# A nanobody against the tryptophan loop of a sensory transduction regulator

A tryptophan on a surface loop was the landmark of this site, offering a broad indole ring for a binder to lean against. The target was a sensory transduction regulator from Gammaproteobacteria, possibly one domain of it, and the binder was a nanobody, numbered sequentially along its chain. Every structure and binding effect described here came from computation, not experiment.

Target: MDIKLQTNLEDPKLEFLNIEKYSDESGFGSTIHVISNGFTAMVLVTFEIGPMREFINQLKACNLRLAGSATLKPLWENWFIAFTINGTGQLAVNGKLHSAGQELSFNFMTDQTCLNTLIDNFETWQK

Starting nanobody: DVQLQASGGGSVQAGGSLRLSCVASQNISLFQNLGWYRQVPGSQRERVALIGESNTKYAGSVEGRFTISRDNAKNSIYLQMNNLKPEDSAVYYCRAAGLKAYWGQGTQVTVSS

The two are predicted to dock like this:
Amino acid sequence: MDIKLQTNLEDPKLEFLNIEKYSDESGFGSTIHVISNGFTAMVLVTFEIGPMREFINQLKACNLRLAGSATLKPLWENWFIAFTINGTGQLAVNGKLHSAGQELSFNFMTDQTCLNTLIDNFETWQK
Amino acid sequence: DVQLQASGGGSVQAGGSLRLSCVASQNISLFQNLGWYRQVPGSQRERVALIGESNTKYAGSVEGRFTISRDNAKNSIYLQMNNLKPEDSAVYYCRAAGLKAYWGQGTQVTVSS
Repeated sequence: MDIKLQTNLEDPKLEFLNIEKYSDESGFGSTIHVISNGFTAMVLVTFEIGPMREFINQLKACNLRLAGSATLKPLWENWFIAFTINGTGQLAVNGKLHSAGQELSFNFMTDQTCLNTLIDNFETWQK
Repeated sequence: DVQLQASGGGSVQAGGSLRLSCVASQNISLFQNLGWYRQVPGSQRERVALIGESNTKYAGSVEGRFTISRDNAKNSIYLQMNNLKPEDSAVYYCRAAGLKAYWGQGTQVTVSS
């Protein structure tokens, strides 16, 4: 299953491609595809059940308050993606990805109205 | 399908050393998360050491005594275990995770006082 942040643009883009729950139920594997201001990364990542659950709870809180932040950060790998709602209802997205000794730090702005679908998609995968 | 073969377990006295090996049937660079876990009967399997592309992490109980390493050319990861204690006695499992997660069959480590 793919989970896509619906920016309605080619740039910025953020997608969790081929997200799969492990058969041992320890976590998830996915390919993150990001395009941000002309920079592109496609990186295989892993993350755990706890970080996923915490991230979804934080997203729900942000969506309810129209403020705050939610961060997906695995326990053992060093990548992350963070979502922040500012005082004007915009959604800031920033993160850090690693592959083959290289690193991409990215940030972009989009509309907070993307959060409902994003939350629903992640909750489906949690189950 | 990926197969992991763990080896190098055995019996040693406290203070001794062992080196565990885990050989994968495919290129280990395909996995973002490689590591060693251990389990005593009646307990949950616990994380011991992980090695990624550019980082390592250790359980607090083994930090400074155990060293995880990898050799991509041999499709292998290793666990060097020094200054072994009786509480390190367990079955040790290697694990490789990427799009899917795979487990080795385990190797027994027994540390006597």

The target's Trp76 was initially surrounded by the binder's Arg47, Leu50, Asn55 and Lys57. The binder's Gln32 and Leu99 lay against Leu44 on a target strand, while CDR3 reached the target loop carrying Tyr22, Asp24 and Ser26. A script made each mutant from the best design so far, the incumbent. All substitutions were in the binder.

## CDR2 and the Trp76 loop

The first mutant changed glutamate 53 to aspartate, serine 54 to aspartate and lysine 57 to tryptophan. Checked in silico, it looked like an upgrade and became the incumbent. The shorter Asp53 kept a hydrogen bond to the target's Ala100 backbone but lost the one to Gly101, and Asp54 grazed the target's Asn78. Trp57 gave up lysine's bond to the target's Leu75 backbone while staying against Trp76. Aromatic contact may have compensated, but no substitution was isolated.

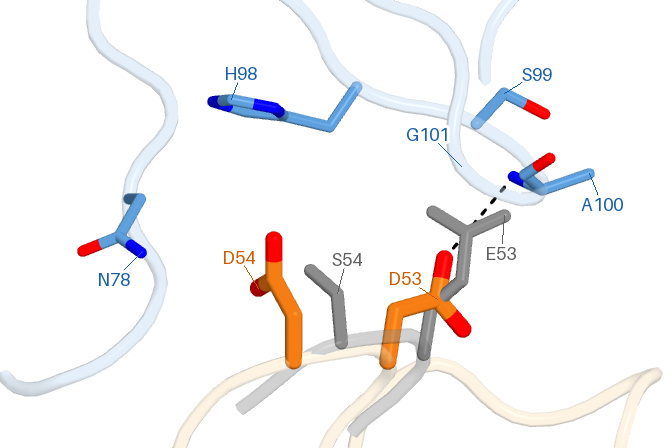
Glutamate 53 to aspartate and serine 54 to aspartate near the target's Asn78 and Ala100, with old side chains gray, new ones orange and target residues blue. Here and below, any dashes link polar atoms that lie close in one sampled model; the description keeps to bonds found in a majority of the models.

The predicted consequence of asparagine 33 to glutamine with tryptophan 57 to lysine was preserved binding, and the incumbent stayed. Both positions still touched the target's Trp76, and the longer Gln33 reached a hydrogen bond with its Thr46. The binder's Gln32 and Leu99 also gained packing, but Asp53 and Asn55 lost their bonds to the target backbone. Gains and losses apparently cancelled.

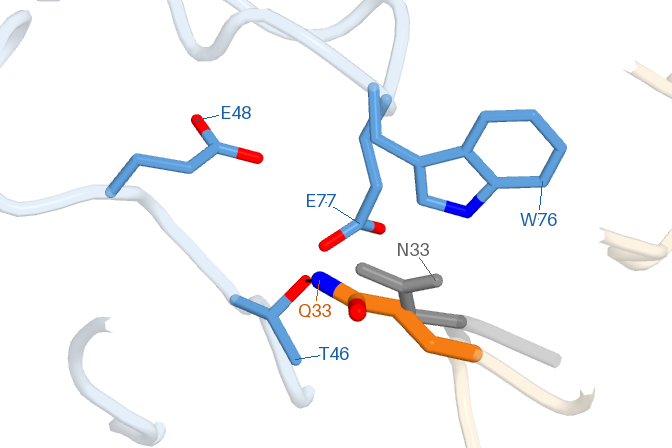
Asparagine 33 to glutamine, with the target's Thr46, Glu48 and Trp76.

## The hydrophobic contacts at Trp76, Leu44 and Tyr22

As a variant of the incumbent, the mutant with leucine 50 to tyrosine, aspartate 54 to leucine and leucine 99 to glutamine was a weaker predicted binder. It had no reliable placement, so only the old contacts offered clues. The binder's Leu50 had rested on the target's Trp76 and its Leu99 on Leu44. A bulky ring and a polar amide may have been poor replacements at those greasy contacts.

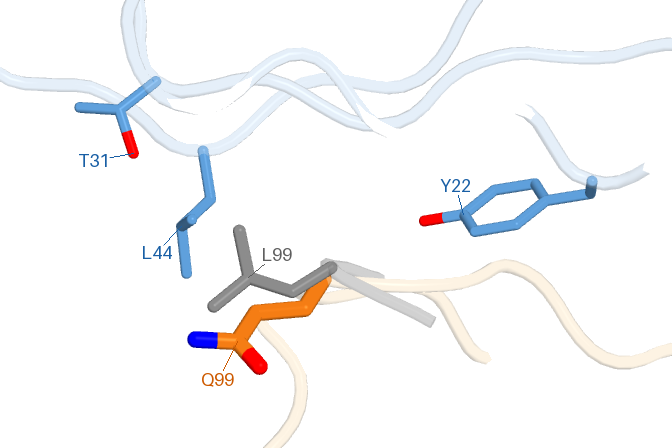
Leucine 99 to glutamine, with the target's Tyr22, Thr31 and Leu44.

Checked in silico, glutamine 32 to leucine, isoleucine 51 to tryptophan and aspartate 54 to threonine looked like a large downgrade, with no dependable pose. Leucine might have seemed a natural partner for the target's Leu44, but it lacked glutamine's polar tip. The binder's Ile51 had only brushed the target's Trp76, and a large ring there may have disturbed CDR2.

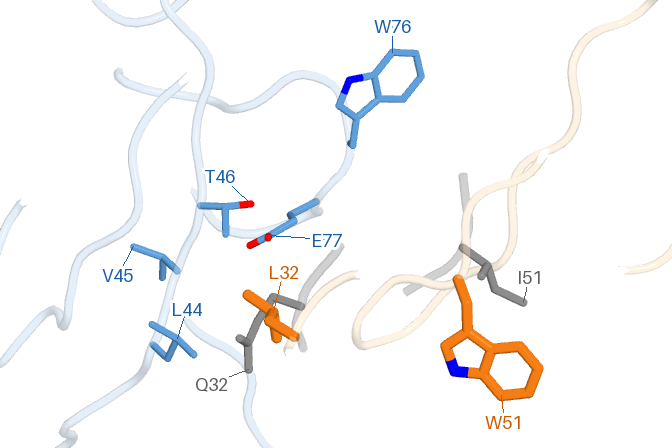
Glutamine 32 to leucine and isoleucine 51 to tryptophan, with the target's Leu44, Thr46 and Trp76.

The predicted consequence of leucine 50 to phenylalanine, aspartate 53 to lysine and alanine 97 to serine was greatly weakened binding. The complex was left uncertain. The substitutions again put a ring beside the target's Trp76, reversed the charge of the residue bonded to its Ala100 backbone, and added a hydroxyl where a methyl had met its Tyr22. Any of these could have contributed.

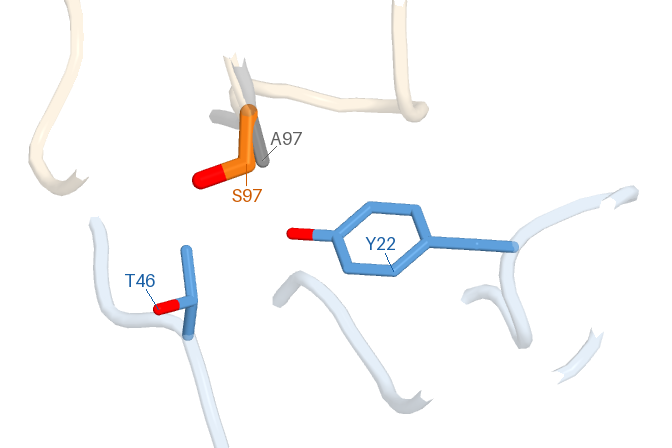
Alanine 97 to serine, laid onto the earlier design's pose, with the target's Tyr22 and Thr46.

With asparagine 55 to phenylalanine, leucine 99 to phenylalanine and alanine 101 to leucine, the next mutant was a far weaker predicted binder. The original residues had touched the target's Trp76, Leu44 and Tyr22, respectively, and Asn55 had also bonded to the Trp76 backbone. No convincing arrangement emerged, perhaps because these contacts had little room for extra bulk.

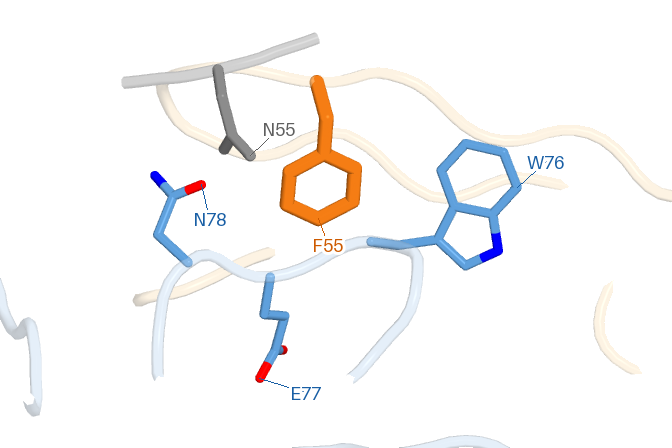
Asparagine 55 to phenylalanine, with the target's Trp76, Glu77 and Asn78.

## CDR1 and the target's strands

Checked in silico, asparagine 33 to glutamine, aspartate 54 to serine and tryptophan 57 to lysine looked like a wash, leaving the incumbent in place. Gln33 traded contact with the target's Trp76 for packing and a hydrogen bond at Thr46. Lys57 recovered its bond to the target's Leu75 backbone, while Ser54 made no lasting contact. Only position 54 distinguished this from the earlier Gln33 mutant, suggesting that aspartate added little in this background.

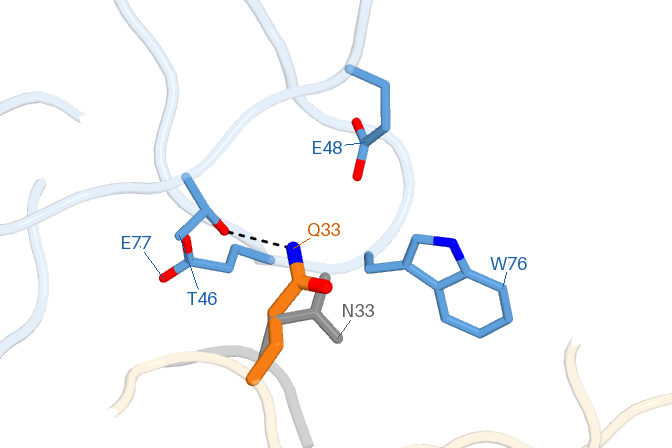
Asparagine 33 to glutamine, with the target's Thr46, Trp76 and Glu77.

The predicted consequence of leucine 30 to valine, tryptophan 57 to tyrosine and leucine 99 to valine was much weaker binding, without a trustworthy pose. Both leucines had faced the target's Leu44, Leu30 only lightly, and the shorter valines may have fallen short of it. Tyrosine also offered the target's Trp76 a smaller ring, although lysine had been tolerated at that position.

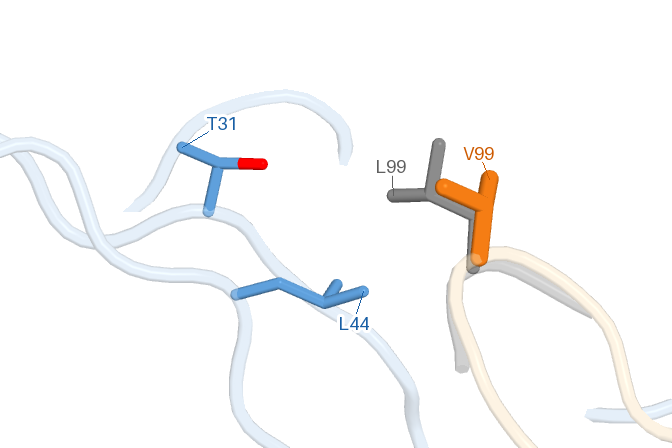
Leucine 99 to valine, laid onto the earlier design's pose, with the target's Thr31 and Leu44.

As a variant of the incumbent, asparagine 33 to tyrosine with isoleucine 51 to phenylalanine and aspartate 54 to glutamate gave a far weaker predicted binder. Its position on the target was unresolved. Asn33 and Ile51 had both bordered the target's Trp76, so two new rings may have crowded that area, while glutamate lengthened an acid near the target's Glu77.

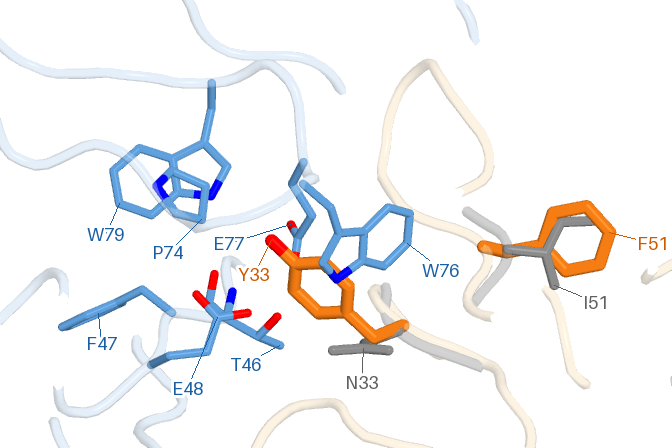
Asparagine 33 to tyrosine and isoleucine 51 to phenylalanine, laid onto the earlier design's pose, with the target's Thr46, Trp76 and Glu77.

## Polar contacts at Asp24 and the loop backbones

Checked in silico, leucine 50 to phenylalanine, arginine 95 to lysine and leucine 99 to isoleucine looked like a steep downgrade, again with no credible placement. The binder's Arg95 had formed a salt bridge with the target's Asp24 and a hydrogen bond with Ser26. Lysine kept the charge but lacked the forked guanidinium group that can serve both partners. The reshaped contacts at the target's Trp76 and Leu44 were equally plausible causes.

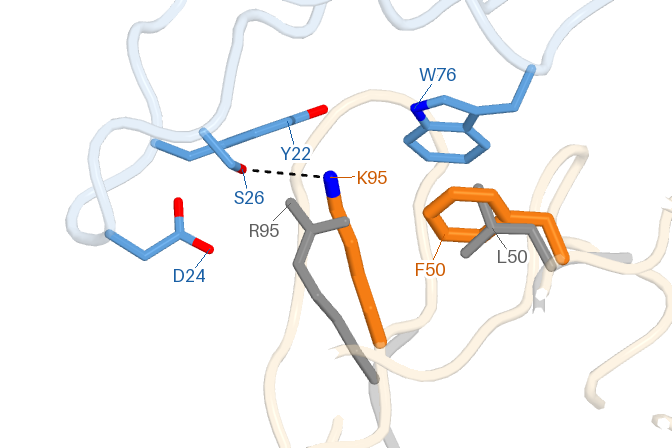
Arginine 95 to lysine and leucine 50 to phenylalanine, with the target's Asp24, Ser26 and Trp76.

The predicted consequence of aspartate 53 to glutamate, asparagine 55 to glycine and tryptophan 57 to lysine was sharply weakened binding and an uncertain pose. Two substitutions merely restored starting residues, which drew suspicion to Gly55. Glycine left no side chain to meet the target's Trp76 and may have made CDR2 too flexible.

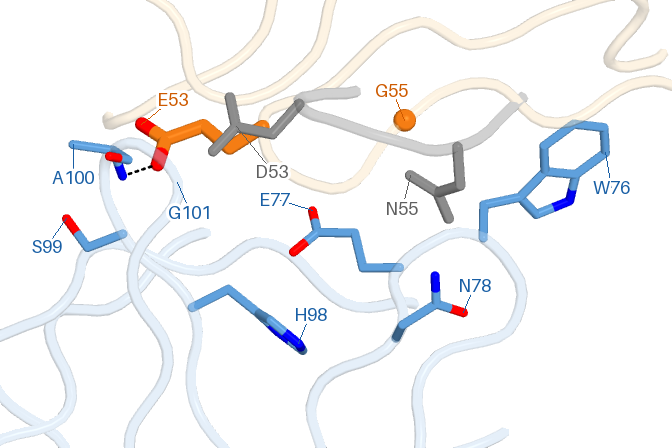
Aspartate 53 to glutamate and asparagine 55 to glycine, with the target's Trp76, Asn78 and Ala100.

The mutant with leucine 30 to isoleucine, asparagine 33 to alanine and tryptophan 57 to lysine was a weaker predicted binder than the incumbent. Ile30 still skimmed the target's Leu44, and Lys57 lay against Trp76 while bonding to the target's Asn78 and Leu75 backbone. However, the binder's positions 33 and 55 both lost their packing against Trp76, although its Arg47 gained some. Poorer coverage of the ring may have outweighed the added hydrogen bonds.

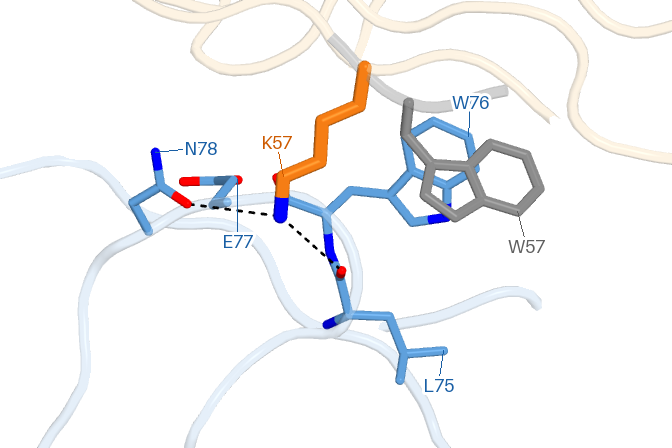
Tryptophan 57 to lysine, with the target's Leu75, Trp76 and Asn78.

## Between Leu44 and Glu77

Checked in silico, glutamine 32 to aspartate, aspartate 54 to glutamine and glycine 98 to threonine looked like a major downgrade that could not be reliably positioned. Aspartate put a short, charged group beside the target's Leu44 and not far from its Glu77. The binder's Gly98 had bonded through its backbone to the target's Tyr22, a geometry that branched threonine may have been unable to adopt.

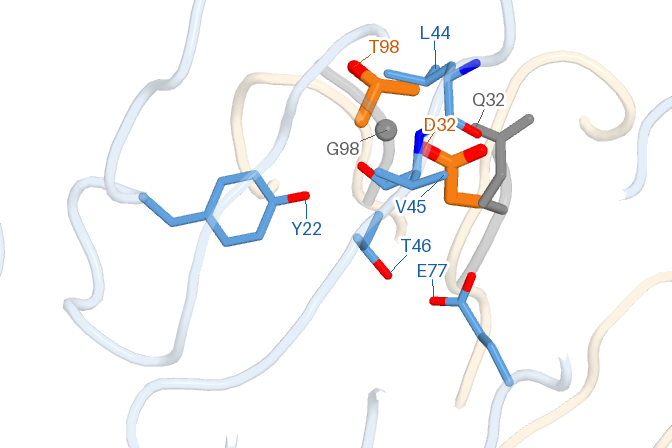
Glutamine 32 to aspartate and glycine 98 to threonine, laid onto the earlier design's pose, with the target's Tyr22, Leu44 and Glu77.

The predicted consequence of asparagine 33 to proline, leucine 50 to tyrosine and aspartate 54 to glycine was greatly weakened binding, with no settled pose. Asn33 and Leu50 had both supported the target's Trp76. Proline restricts the backbone and glycine loosens it, so both loops may have changed shape, alongside the added bulk at position 50.

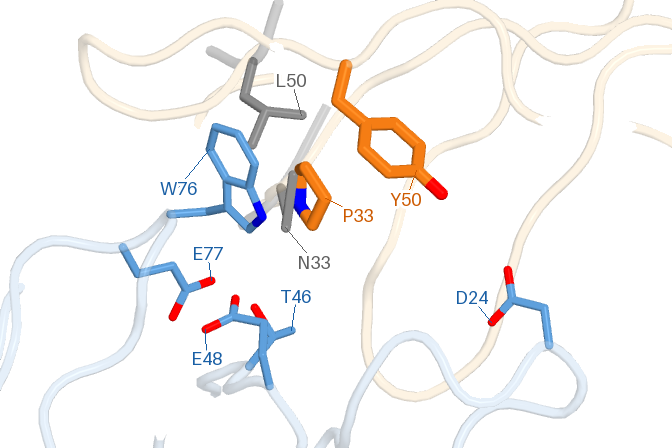
Asparagine 33 to proline and leucine 50 to tyrosine, with the target's Thr46, Trp76 and Glu77.

As a variant of the incumbent, leucine 30 to tyrosine with asparagine 33 to valine and arginine 95 to lysine made a much weaker predicted binder. Its binding arrangement was unclear. Lysine again replaced the arginine linking the target's Asp24 and Ser26, but a ring near the target's Leu44 or a branched residue beside its Trp76 could also have been responsible.

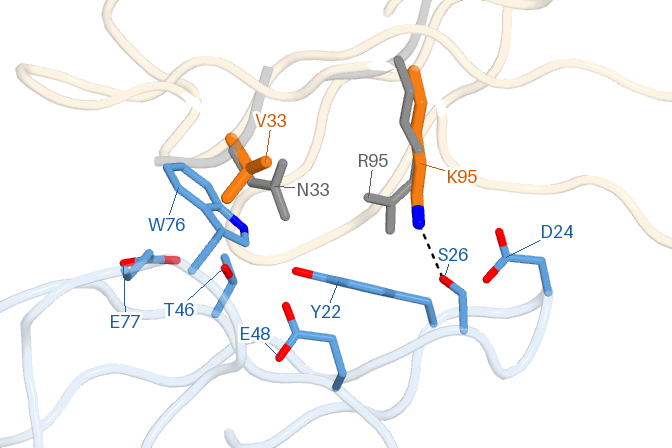
Asparagine 33 to valine and arginine 95 to lysine, with the target's Asp24, Ser26 and Trp76.

Checked in silico, glutamine 32 to lysine with asparagine 55 to alanine looked like an upgrade and became the incumbent. Lys32 kept its hydrocarbon stem against the target's Leu44 and added a hydrogen bond to the His98 backbone, a combination neither leucine nor aspartate could readily offer. Ala55 lost asparagine's hydrogen bond but still touched the target's Trp76. The binder's Asp54 now bonded to the target's Asn78 and His98, while Asp53 released Ala100. This rearrangement may have driven the gain.

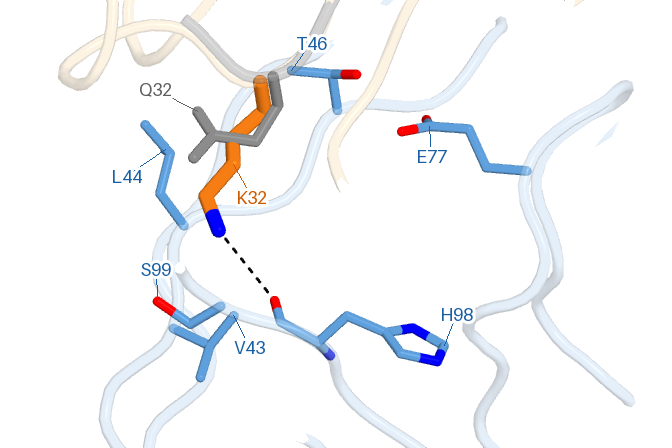
Glutamine 32 to lysine, with the target's Leu44, Glu77 and His98.

The predicted consequence of leucine 30 to isoleucine, asparagine 33 to alanine and threonine 56 to isoleucine was strengthened binding, and this mutant became the incumbent. Ile30 grazed the target's Leu44, Ala33 stayed against its Trp76, and Ile56 lost threonine's faint contact with that ring. The binder's Asp54 also lost a hydrogen bond to the target's Asn78, so the contacts did not explain the gain. Ile30 and Ala33 had earlier fared worse alongside Lys57, suggesting that their value depended on the surrounding residues.

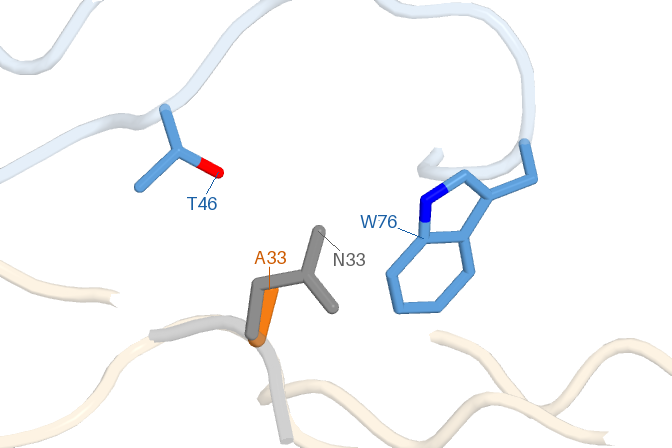
Asparagine 33 to alanine, with the target's Thr46 and Trp76.

## The whole interface

That last mutant was the best overall, with much stronger predicted binding than the start and a moderately confident modelled interface. It carried Ile30, Lys32, Ala33, Asp53, Asp54, Ala55, Ile56 and Trp57.

Final nanobody: DVQLQASGGGSVQAGGSLRLSCVASQNISIFKALGWYRQVPGSQRERVALIGDDAIWYAGSVEGRFTISRDNAKNSIYLQMNNLKPEDSAVYYCRAAGLKAYWGQGTQVTVSS

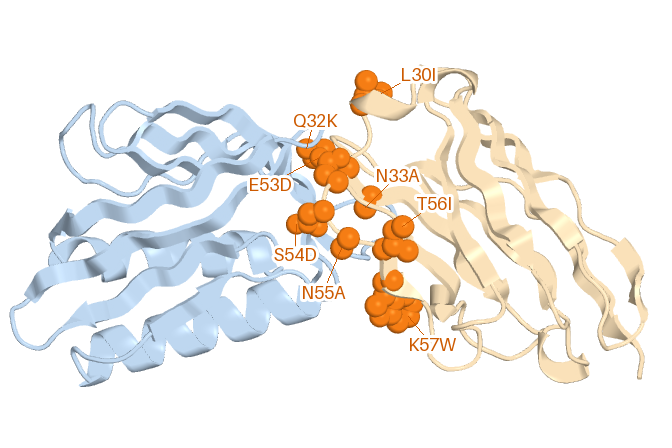
The final complex, with the target pale blue, the binder pale orange and side chains differing from the start as orange spheres.

The predictions favored surrounding the target's Trp76 with the binder's small Ala33 and Ala55, aliphatic Leu50 and aromatic Trp57, though Lys57 was sometimes tolerated. At the target's Leu44, they favored Leu99 and a long, polar-tipped residue at 32, with lysine reaching the His98 backbone. The binder's Asp54 bonded to the target's Asn78 and His98, despite sitting near the like charge of Glu77.

Across the site, the favored designs kept Arg95 and Trp103 against the target's Asp24, with the compact Ala97, Gly98 and Ala101 beside its Tyr22. Because substitutions came in groups, the warnings applied to combinations. The predictions disfavored those with rings at binder positions 30, 33, 50, 51 or 55, proline or valine at 33, leucine or aspartate at 32, glycine at 55, lysine at 95, or any tested replacement for Leu99.